Scientist: Which surface does this antibody Fv cover on the EIIB domain of the Salmonella typhimurium PTS system glucose-specific EIICB component?

The target sequence is: SEMAPALVAAFGGKENITNLDACITRLRVSVADVAKVDQAGLKKLGAAGVVVAGSGVQAIFGTKSDNLKTEMDEYIRNS

The starting Fv is: VH: QVQLVQSGAEVKKPGASVKVSCKASGYTFTDYFINWMRQAPGQGLEWMGWILPIIDLRTYADKFQGRVTFTLDTSISTAYMELSRLRSDDTAVYYCARDLRPLTFRGLGYWGQGTLVTVSS VL: DVVMTQSPLSLPVTLGQPASISCRSSQSLLEFDGMNYLHWYLQKPGQSPQLLIYLASNRASGVPDRFSGSGSGTDFTLKISRVEAEDVGVYYCMQSEDDYATFGQGTKLEIK

A model of the two together, with the target as the first chain:
């Protein structure tokens, strides 16, 4: 789906994502450069909110977070 | 200021259910986790779970799975905890608490006053 | 599930002296963001618990600077540099890793 490419772009592209994980409330993403993360874009894509701490970015997608992680992993692997 | 005001004490018989309310004020109700805890007389704190209103998501501690339900009425900024099939060892003070920060679980900064639920025959 | 172990469970202290409480977790509480999701609460007699320290070492608003938290990973410590009468109560550590929580058993601090 279009969701995975858009999410990867919003986190600053696949080269900006250094770790990608999820829990029941959120995507948990480590990034190389926080300034490249489009927080407004993440909200437009459906995140209820975005929390930034250090190089960690949390996007609140709720229970769909695990599926989004899987789709993003597949997209990154195949691109 | 942030306040969490809970419903009054309850006395119940074994097998019944109890529903405790937690009315929030002084902040944007939907943005913060509401956690539920209990404390049996003379015992320690026990976490029961939370609800995050903005995404209507709940998690229950394993011990309470199947017996506890968290619900909300956002129009009056109120969270509810209902515990069913009560036993005498469910006698405890029940607390609601709000997290310090929106959207995260970084420490329970604001606590309700507690609701004593007594289960006896 | 994550098990939180406090020691000691009973802590008699002379007024004005330091006190130290240990909390150990069965797994690391250090998250991907570099923070330790370990928090400390005080429950004074007859009151609701109140937050003292969050994320291992940050004092909550209004908490006196004689309270400090330290540690990382699995081992954490709460210190009171000089115990005052108002510090009497039960201290709990709590982990909140992965958005669910476990409390330690509590440490009852008393003035002897």
């Amino acid at each position: 789906s279009e969701m995975a490419p858009a999410l990867v772009a919003a986190f600053g592209g696949k080269e900006n994502i250094t770790n990608l994980d999820a829990c029941i409330t959120r995507l948990r993403v480590s990034v190389a450069d926080v300034a490249k993360v489009d927080q407004a874009g993440l909200k437009k894509l459906g995140a209820a909110g975005v929390v930034v701490a250090g190089s960690g970015v949390q996007a609140i997608f709720g229970t769909k977070s695990d599926n989004l992680k899987t789709e993003m992993d597949e997209y990154i692997r195949n691109s | 200021q942030v306040q969490l005001v809970q419903s009054g004490a309850e006395v119940k018989k074994p097998g019944a259910s109890v529903k405790v309310s937690c009315k929030a004020s002084g902040y944007t109700f939907t943005d913060y986790f509401i956690n539920w805890m209990r404390q049996a007389p003379g015992q320690g704190l026990e976490w029961m779970g939370w609800i995050l209103p903005i995404i209507d998501l709940r998690t229950y501690a394993d011990k309470f799975q199947g017996r506890v339900t968290f619900t909300l009425d956002t129009s009056i900024s109120t969270a509810y905890m209902e515990l069913s099939r009560l036993r005498s060892d469910d006698t405890a003070v029940y607390y609601c608490a709000r997290d310090l920060r929106p959207l995260t679980f970084r420490g329970l900064g604001y606590w309700g006053q507690g609701t004593l639920v007594t289960v006896s025959s | 599930d994550v098990v939180m172990t406090q020691s000691p469970l009973s802590l008699p202290v002379t007024l004005g002296q330091p006190a130290s409480i240990s909390c150990r977790s069965s797994q690391s509480l250090l998250e991907f963001d570099g923070m330790n999701y370990l928090h400390w609460y005080l429950q004074k007699p007859g009151q609701s618990p109140q937050l003292l320290i969050y994320l291992a070492s940050n004092r909550a608003s209004g908490v006196p600077d004689r309270f400090s938290g330290s540690g990382s990973g699995t081992d954490f410590t709460l210190k009171i540099s000089r115990v005052e009468a108002e510090d009497v109560g039960v201290y709990y550590c709590m982990q909140s890793e992965d958005d669910y929580a476990t409390f330690g058993q509590g440490t009852k601090l008393e003035i002897k």

Colleague: It covers several strands and their adjoining loops, including the target's I24 and T25, the arginines R26 and R28, and the nonpolar V51 and I60. All structures and binding outcomes here come from calculation rather than experiment. Numbering runs sequentially along each chain, and antibody residues are marked VH or VL.

Scientist: With the starting Fv as the reference, what do VL D98N and Y100L do?

Colleague: They are predicted to be tolerated, with no gain, so the reference stays. In CDR-L3, VL N98 replaces a salt bridge to target R28 with a hydrogen bond, which suggests the charge is dispensable. Neither residue at VL 100 makes steady contact.

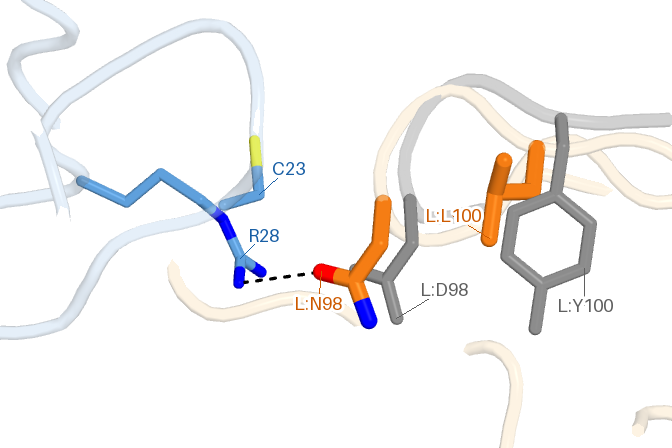
VL D98N and Y100L are shown with target C23 and R28, with old side chains gray, new ones orange and target residues blue. These views use one predicted model apiece and draw its polar contacts as dashes; the text goes by what most predictions agree on, which may be fewer bonds.

Scientist: What about VL M35N with D99E?

Colleague: Predicted binding is about the same. VL E99 keeps the aspartate's hydrogen bond to target T25 and salt bridge to R26, adding a bridge to R28 and packing against C23 and T25. VL 35 loses its slight touch on target A53, and contacts elsewhere with target A48 and G56 disappear.

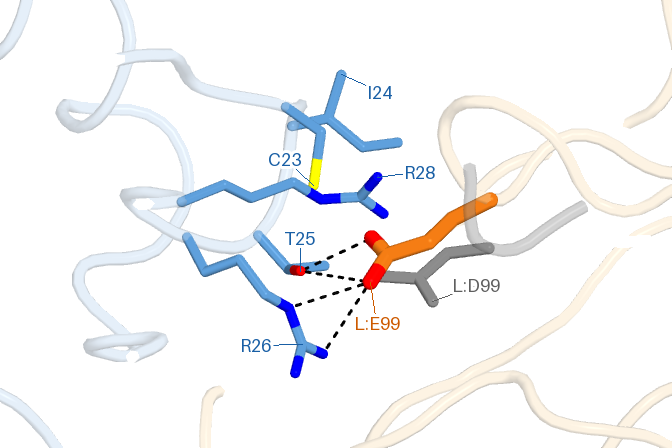
VL D99E is shown with target C23, I24, T25, R26 and R28.

Scientist: And VL D33K with M35A, both in CDR-L1?

Colleague: That variant is a far poorer predicted binder. Both original residues only graze the target around A53, and the mutant cannot be placed reliably. A lysine may be unwelcome near an arginine-bearing surface, but its effect cannot be separated from the alanine's.

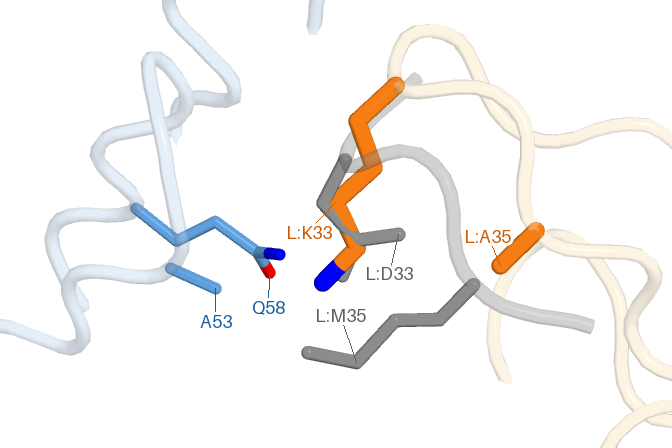
VL D33K and M35A are shown with target A53 and Q58.

Scientist: How do VH F33D and L103W fare?

Colleague: They come out far behind in the prediction. In the reference, VH L103 of CDR-H3 lies against target G49, V51 and I60 and makes a backbone hydrogen bond to R26, while VH F33 skims target T25 and R26. The variant has no dependable modelled arrangement, so contacts cannot explain the loss.

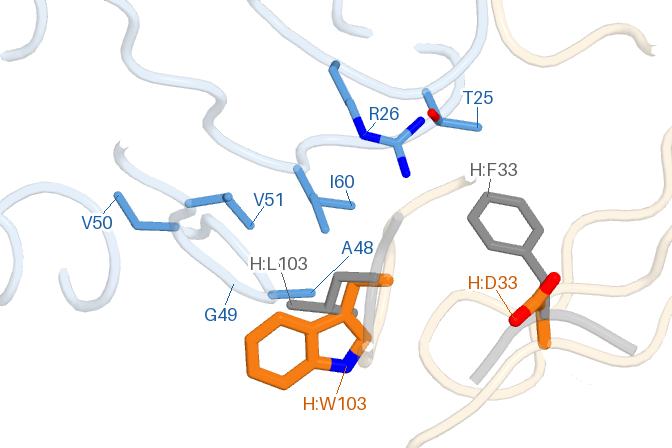
VH F33D and L103W are shown with target residues including T25, R26, V51 and I60.

Scientist: What happens with VH L57N and VL M35V?

Colleague: The variant is predicted to bind more weakly. In CDR-H2, VH 57 trades packing against target T25 and T63 for a hydrogen bond to the I24 backbone, and VH I55 leaves target I60. VL 35 still just brushes target A53. The new polar contact may not repay the lost packing.

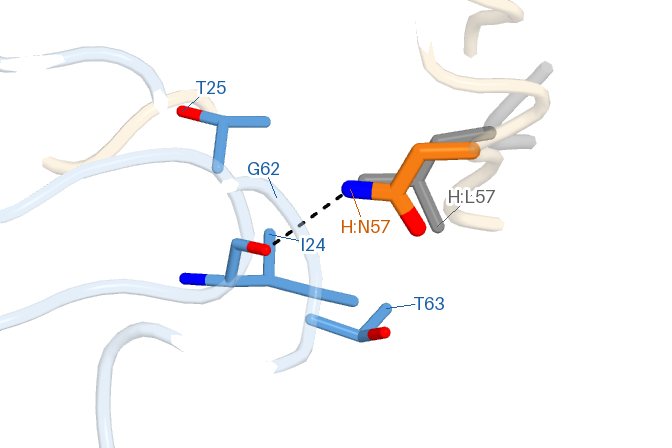
VH L57N is shown with target I24, T25, G62 and T63.

Scientist: And VL D33M with D98Q?

Colleague: That pair is computed to be unfavorable. VL M33 gains packing against target S55 and G56, but VL Q98 loses the salt bridge to target R28. VL E31 loses its bridge too, although VL E97 forms one. Poorer charge pairing around that arginine may contribute.

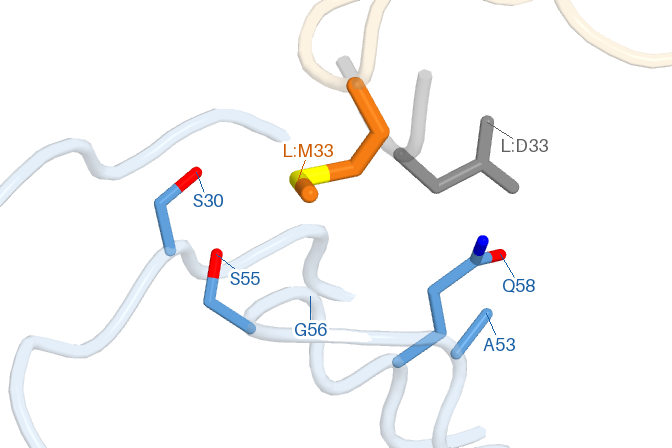
VL D33M is shown with target S30, A53, S55, G56 and Q58.

Scientist: What do VH T59F and VL F32W give?

Colleague: They finish level with the reference in the prediction. VH F59 rests against target I24, which the threonine scarcely reaches. VL W32 keeps the phenylalanine's contacts with target R28, G56 and Q58 but loses V29. Some CDR-H3 packing and the bridge from VL D99 to target R26 also go, so gains and losses may cancel.

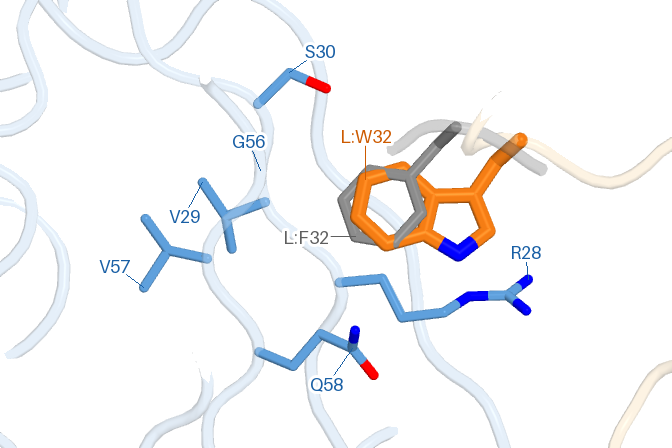
VL F32W is shown with target residues including R28, V29, G56 and Q58.

Scientist: How about VH R106E with VL D99E?

Colleague: This is a better predicted binder, and it becomes the reference. VL E99 keeps the bonds to target T25 and R26 and now nestles against T25, as does VH I55. VH 106 has no steady contact before or after, though reversing its charge could suit the target's arginines at a distance. Neither mutation can take sole credit.

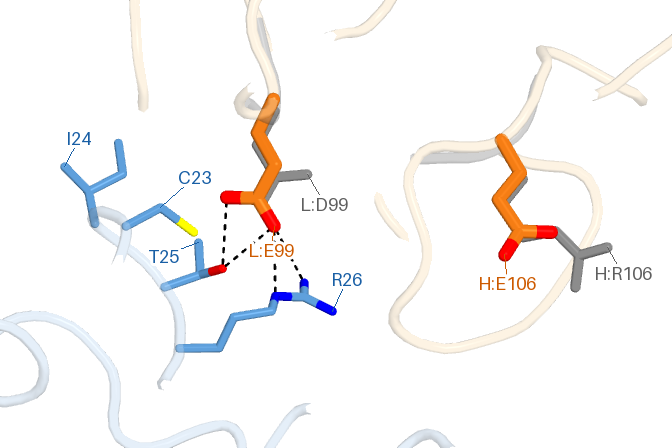
VL D99E and VH R106E are shown with target C23, I24, T25 and R26.

Scientist: From there, what do VL E31L and F32R do?

Colleague: They are predicted to be tolerated, without advantage. VL L31 gives up a salt bridge to target R28, and VL R32 leaves the phenylalanine's patch to hydrogen-bond with target N19. Meanwhile VL E99 gains contacts with target C23 and the T25 backbone, perhaps compensating.

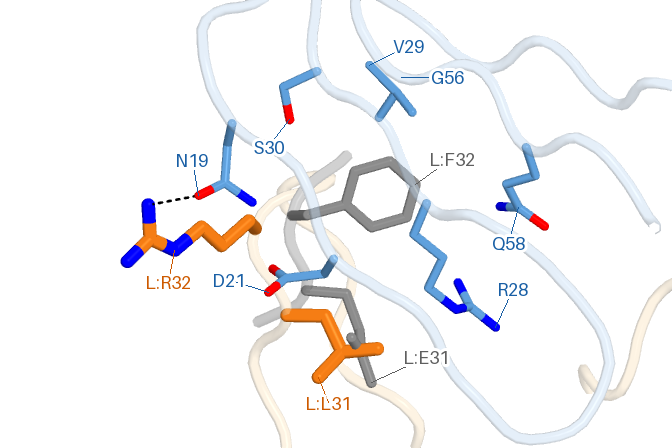
VL E31L and F32R are shown with target residues including N19, R28, V29 and Q58.

Scientist: And VH W50V with L103W?

Colleague: The pair is predicted to be severely damaging. VH V50 loses the tryptophan's packing against target I24 and T25, and VH I55 and L57 lose contacts too. VH W103 keeps the leucine's contacts and adds target V51, so I suspect VH 50, although both variants carrying VH W103 fare badly.

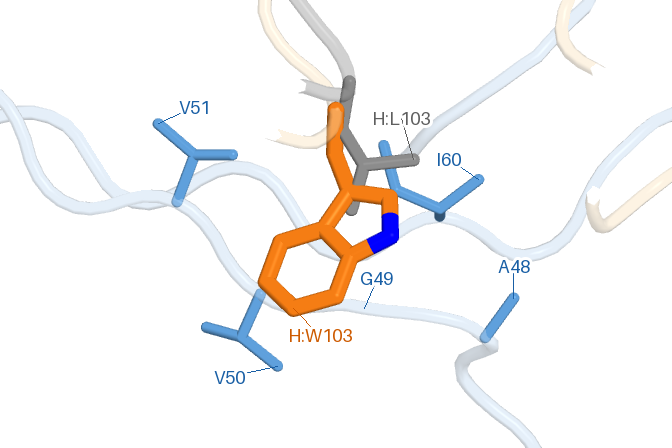
VH L103W is shown with target A48, G49, V50, V51 and I60.

Scientist: What about VH I54V and P102E?

Colleague: The prediction is essentially unchanged. The shorter VH V54 retains only a glancing contact with target A48, and VH 102 hardly reaches target V51 as either residue. VL E99 gains a bridge to target R28. Close packing on target A48 appears to be optional.

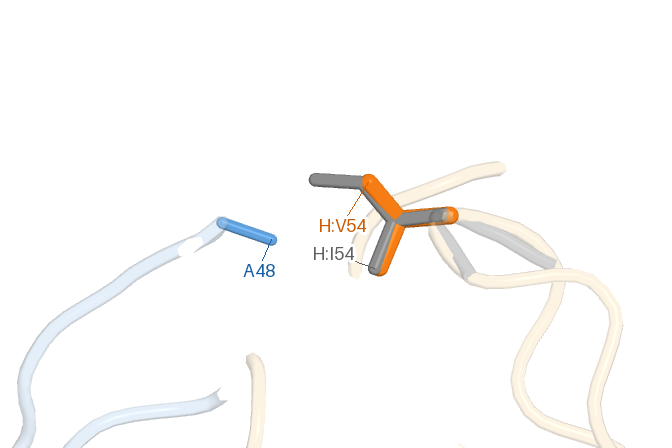
VH I54V is shown with target A48.

Scientist: How does VH W50A with I54K compare?

Colleague: It is predicted to bind much more weakly. VH K54 keeps the packing on target A48 and adds a hydrogen bond to its backbone. However, VH A50 loses target I24 and T25, and VH L57 again comes away from target I24 and T63. The large tryptophan ring probably supports this whole patch.

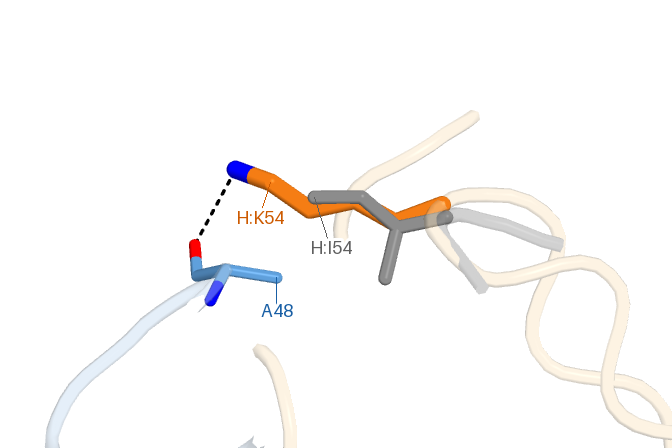
VH I54K is shown with target A48.

Scientist: And VL F32E with E99Q?

Colleague: That is computed to be strongly unfavorable. It removes both the ring lying against target R28, V29, G56 and Q58 and the charge paired with target R26. Either loss could matter, but no trustworthy complex emerges to show what the new side chains do.

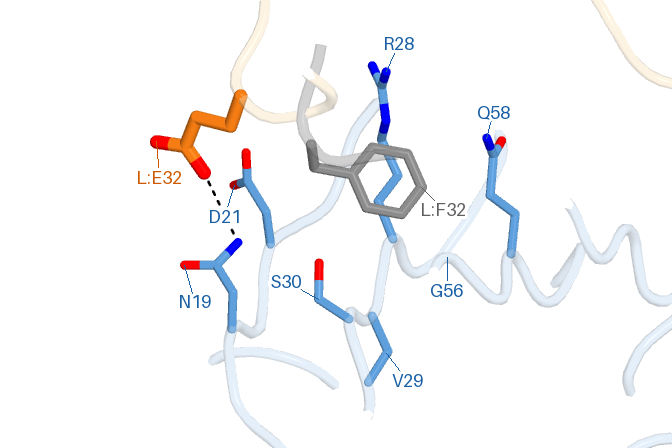
VL F32E is shown with target residues including R28, V29, G56 and Q58.

Scientist: What comes of VL E99D and Y100S?

Colleague: They are computed to be roughly neutral. VL D99 keeps the hydrogen bond to target T25, loses the R26 bridge, and shifts its packing from T25 to C23 and I24. VL 100 has no steady contact either way. In this setting the shorter acid seems adequate.

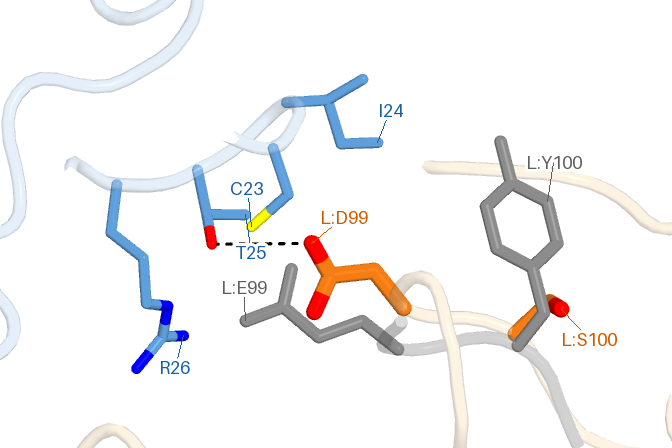
VL E99D and Y100S are shown with target C23, I24, T25 and R26.

Scientist: What about VH L108F with VL E31L?

Colleague: That variant comes out ahead in the prediction and is the new reference. VL L31 loses the bridge to target R28, and neither residue at VH 108 steadily touches the target. The benefit may be indirect, since VL E99 gains packing on target C23 and hydrogen bonds to the I24 and T25 backbone. A similar shift appears in the earlier variant carrying VL E31L.

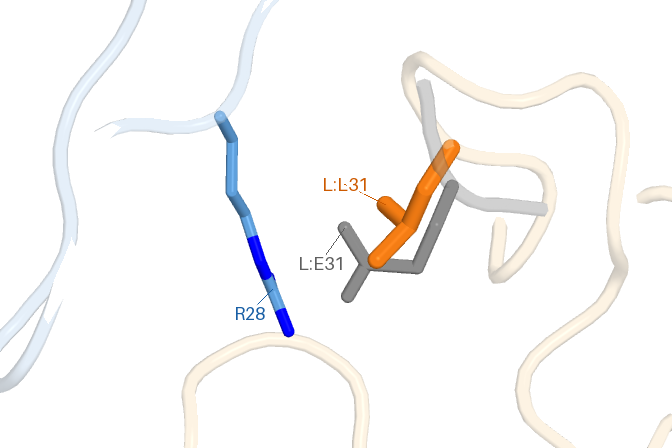
VL E31L is shown with target R28.

Scientist: How do VL D33G and E99D fare on that reference?

Colleague: They make a poorer predicted binder. VL D99 still hydrogen-bonds to target T25 and bridges to R28 instead of R26, but loses the glutamate's backbone bonds and packing. VL G33 stays peripheral, while VL F32 loses target V29, S30 and G56. Shorter reach at VL 99 or a looser CDR-L1 could be responsible.

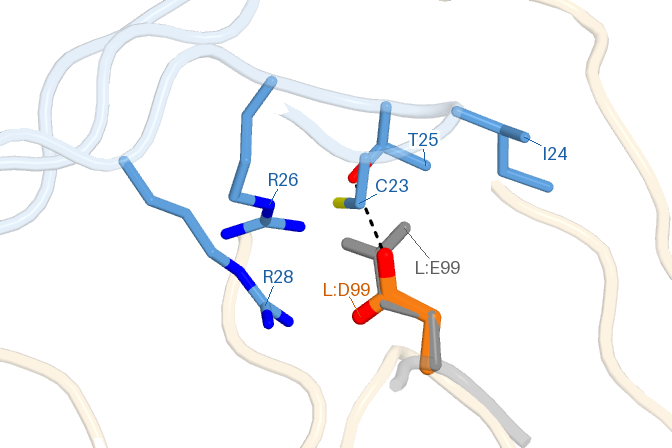
VL E99D is shown with target C23, I24, T25, R26 and R28.

Scientist: And VL D98N with Y100L, in this background?

Colleague: Now the pair is predicted to be advantageous, and the reference takes on both. VL 98 only skims target C23, I24 and R28 before and after, and both residues at VL 100 lie against target I24. The contacts do not explain the gain, but the same pair is neutral in the starting Fv, so context evidently matters.

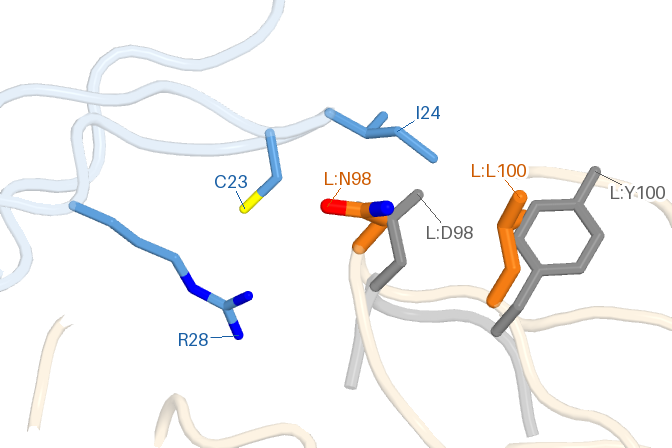
VL D98N and Y100L are shown with target C23, I24 and R28.

Scientist: What do VL N98D and E99D do?

Colleague: They come out behind in the prediction. Both aspartates form salt bridges to target R28, but VL D99 lacks the glutamate's bonds to the target's I24 and T25 backbone, and VL L100 loses target I24. Extra charge pairs apparently do not replace a close fit to that loop.

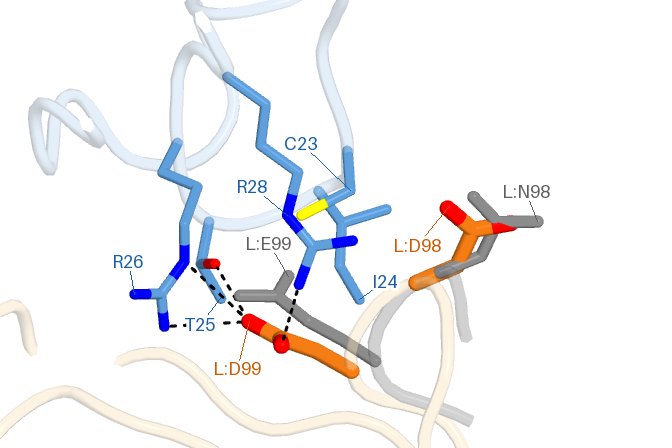
VL N98D and E99D are shown with target C23, I24, T25, R26 and R28.

Scientist: And VH L57R with VL L100G?

Colleague: The variant is predicted to bind more weakly. VH R57 still lies against target T63, whereas VL G100 has no side chain to cover target I24. That loss may matter, as may the glycine's flexibility or the added positive charge.

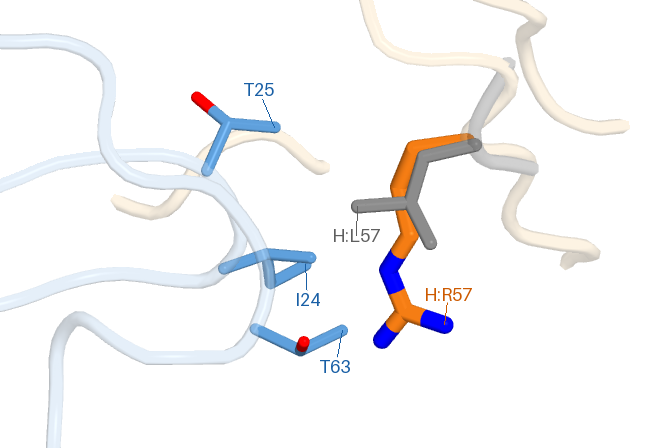
VH L57R is shown with target I24, T25 and T63.

Scientist: Which design is best overall?

Colleague: It is the one carrying VH R106E and L108F with VL E31L, D98N, D99E and Y100L. It is a far better predicted binder than the starting Fv, and its interface is modelled with confidence.

Its sequence is: VH: QVQLVQSGAEVKKPGASVKVSCKASGYTFTDYFINWMRQAPGQGLEWMGWILPIIDLRTYADKFQGRVTFTLDTSISTAYMELSRLRSDDTAVYYCARDLRPLTFEGFGYWGQGTLVTVSS VL: DVVMTQSPLSLPVTLGQPASISCRSSQSLLLFDGMNYLHWYLQKPGQSPQLLIYLASNRASGVPDRFSGSGSGTDFTLKISRVEAEDVGVYYCMQSENELATFGQGTKLEIK

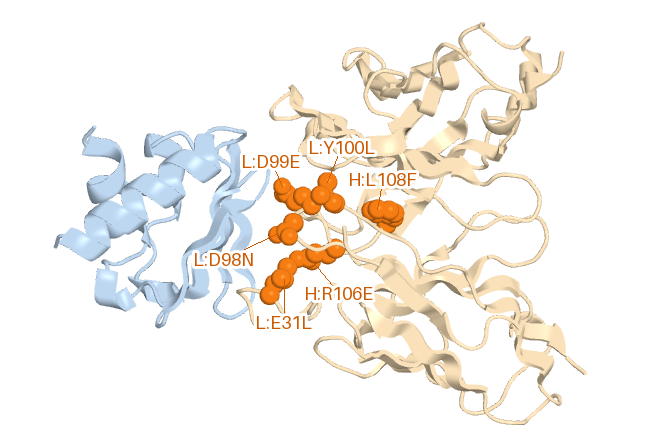
The whole final complex is shown with the target pale blue, the binder pale orange and the side chains that differ from the start as orange spheres.

Scientist: So what does this target want from a binder?

Colleague: The predictions favor a close fit around the target's I24 and T25 loop. On the VH side, that means a large aromatic at W50, supported by hydrophobic F33, I55 and L57. On the VL side, L100 covers target I24, while E99 has the length to bond with the loop's backbone and the charge to pair with target R26. On the strands, VH L103 meets target I60, and the ring of VL F32 lies across target R28, V29, G56 and Q58, although variants with tryptophan or arginine there hold level.

Salt bridges from VL 31 and 98 to target R28 appear dispensable. The predictions argue against shrinking VH W50, or shortening VL E99 once it reaches the loop's backbone. They also disfavor the variants carrying VH L103W, a polar replacement for VH L57, any tested replacement for VL D33, or VL F32E with E99Q. Because the mutations all come in pairs, each preference at a single position remains an inference.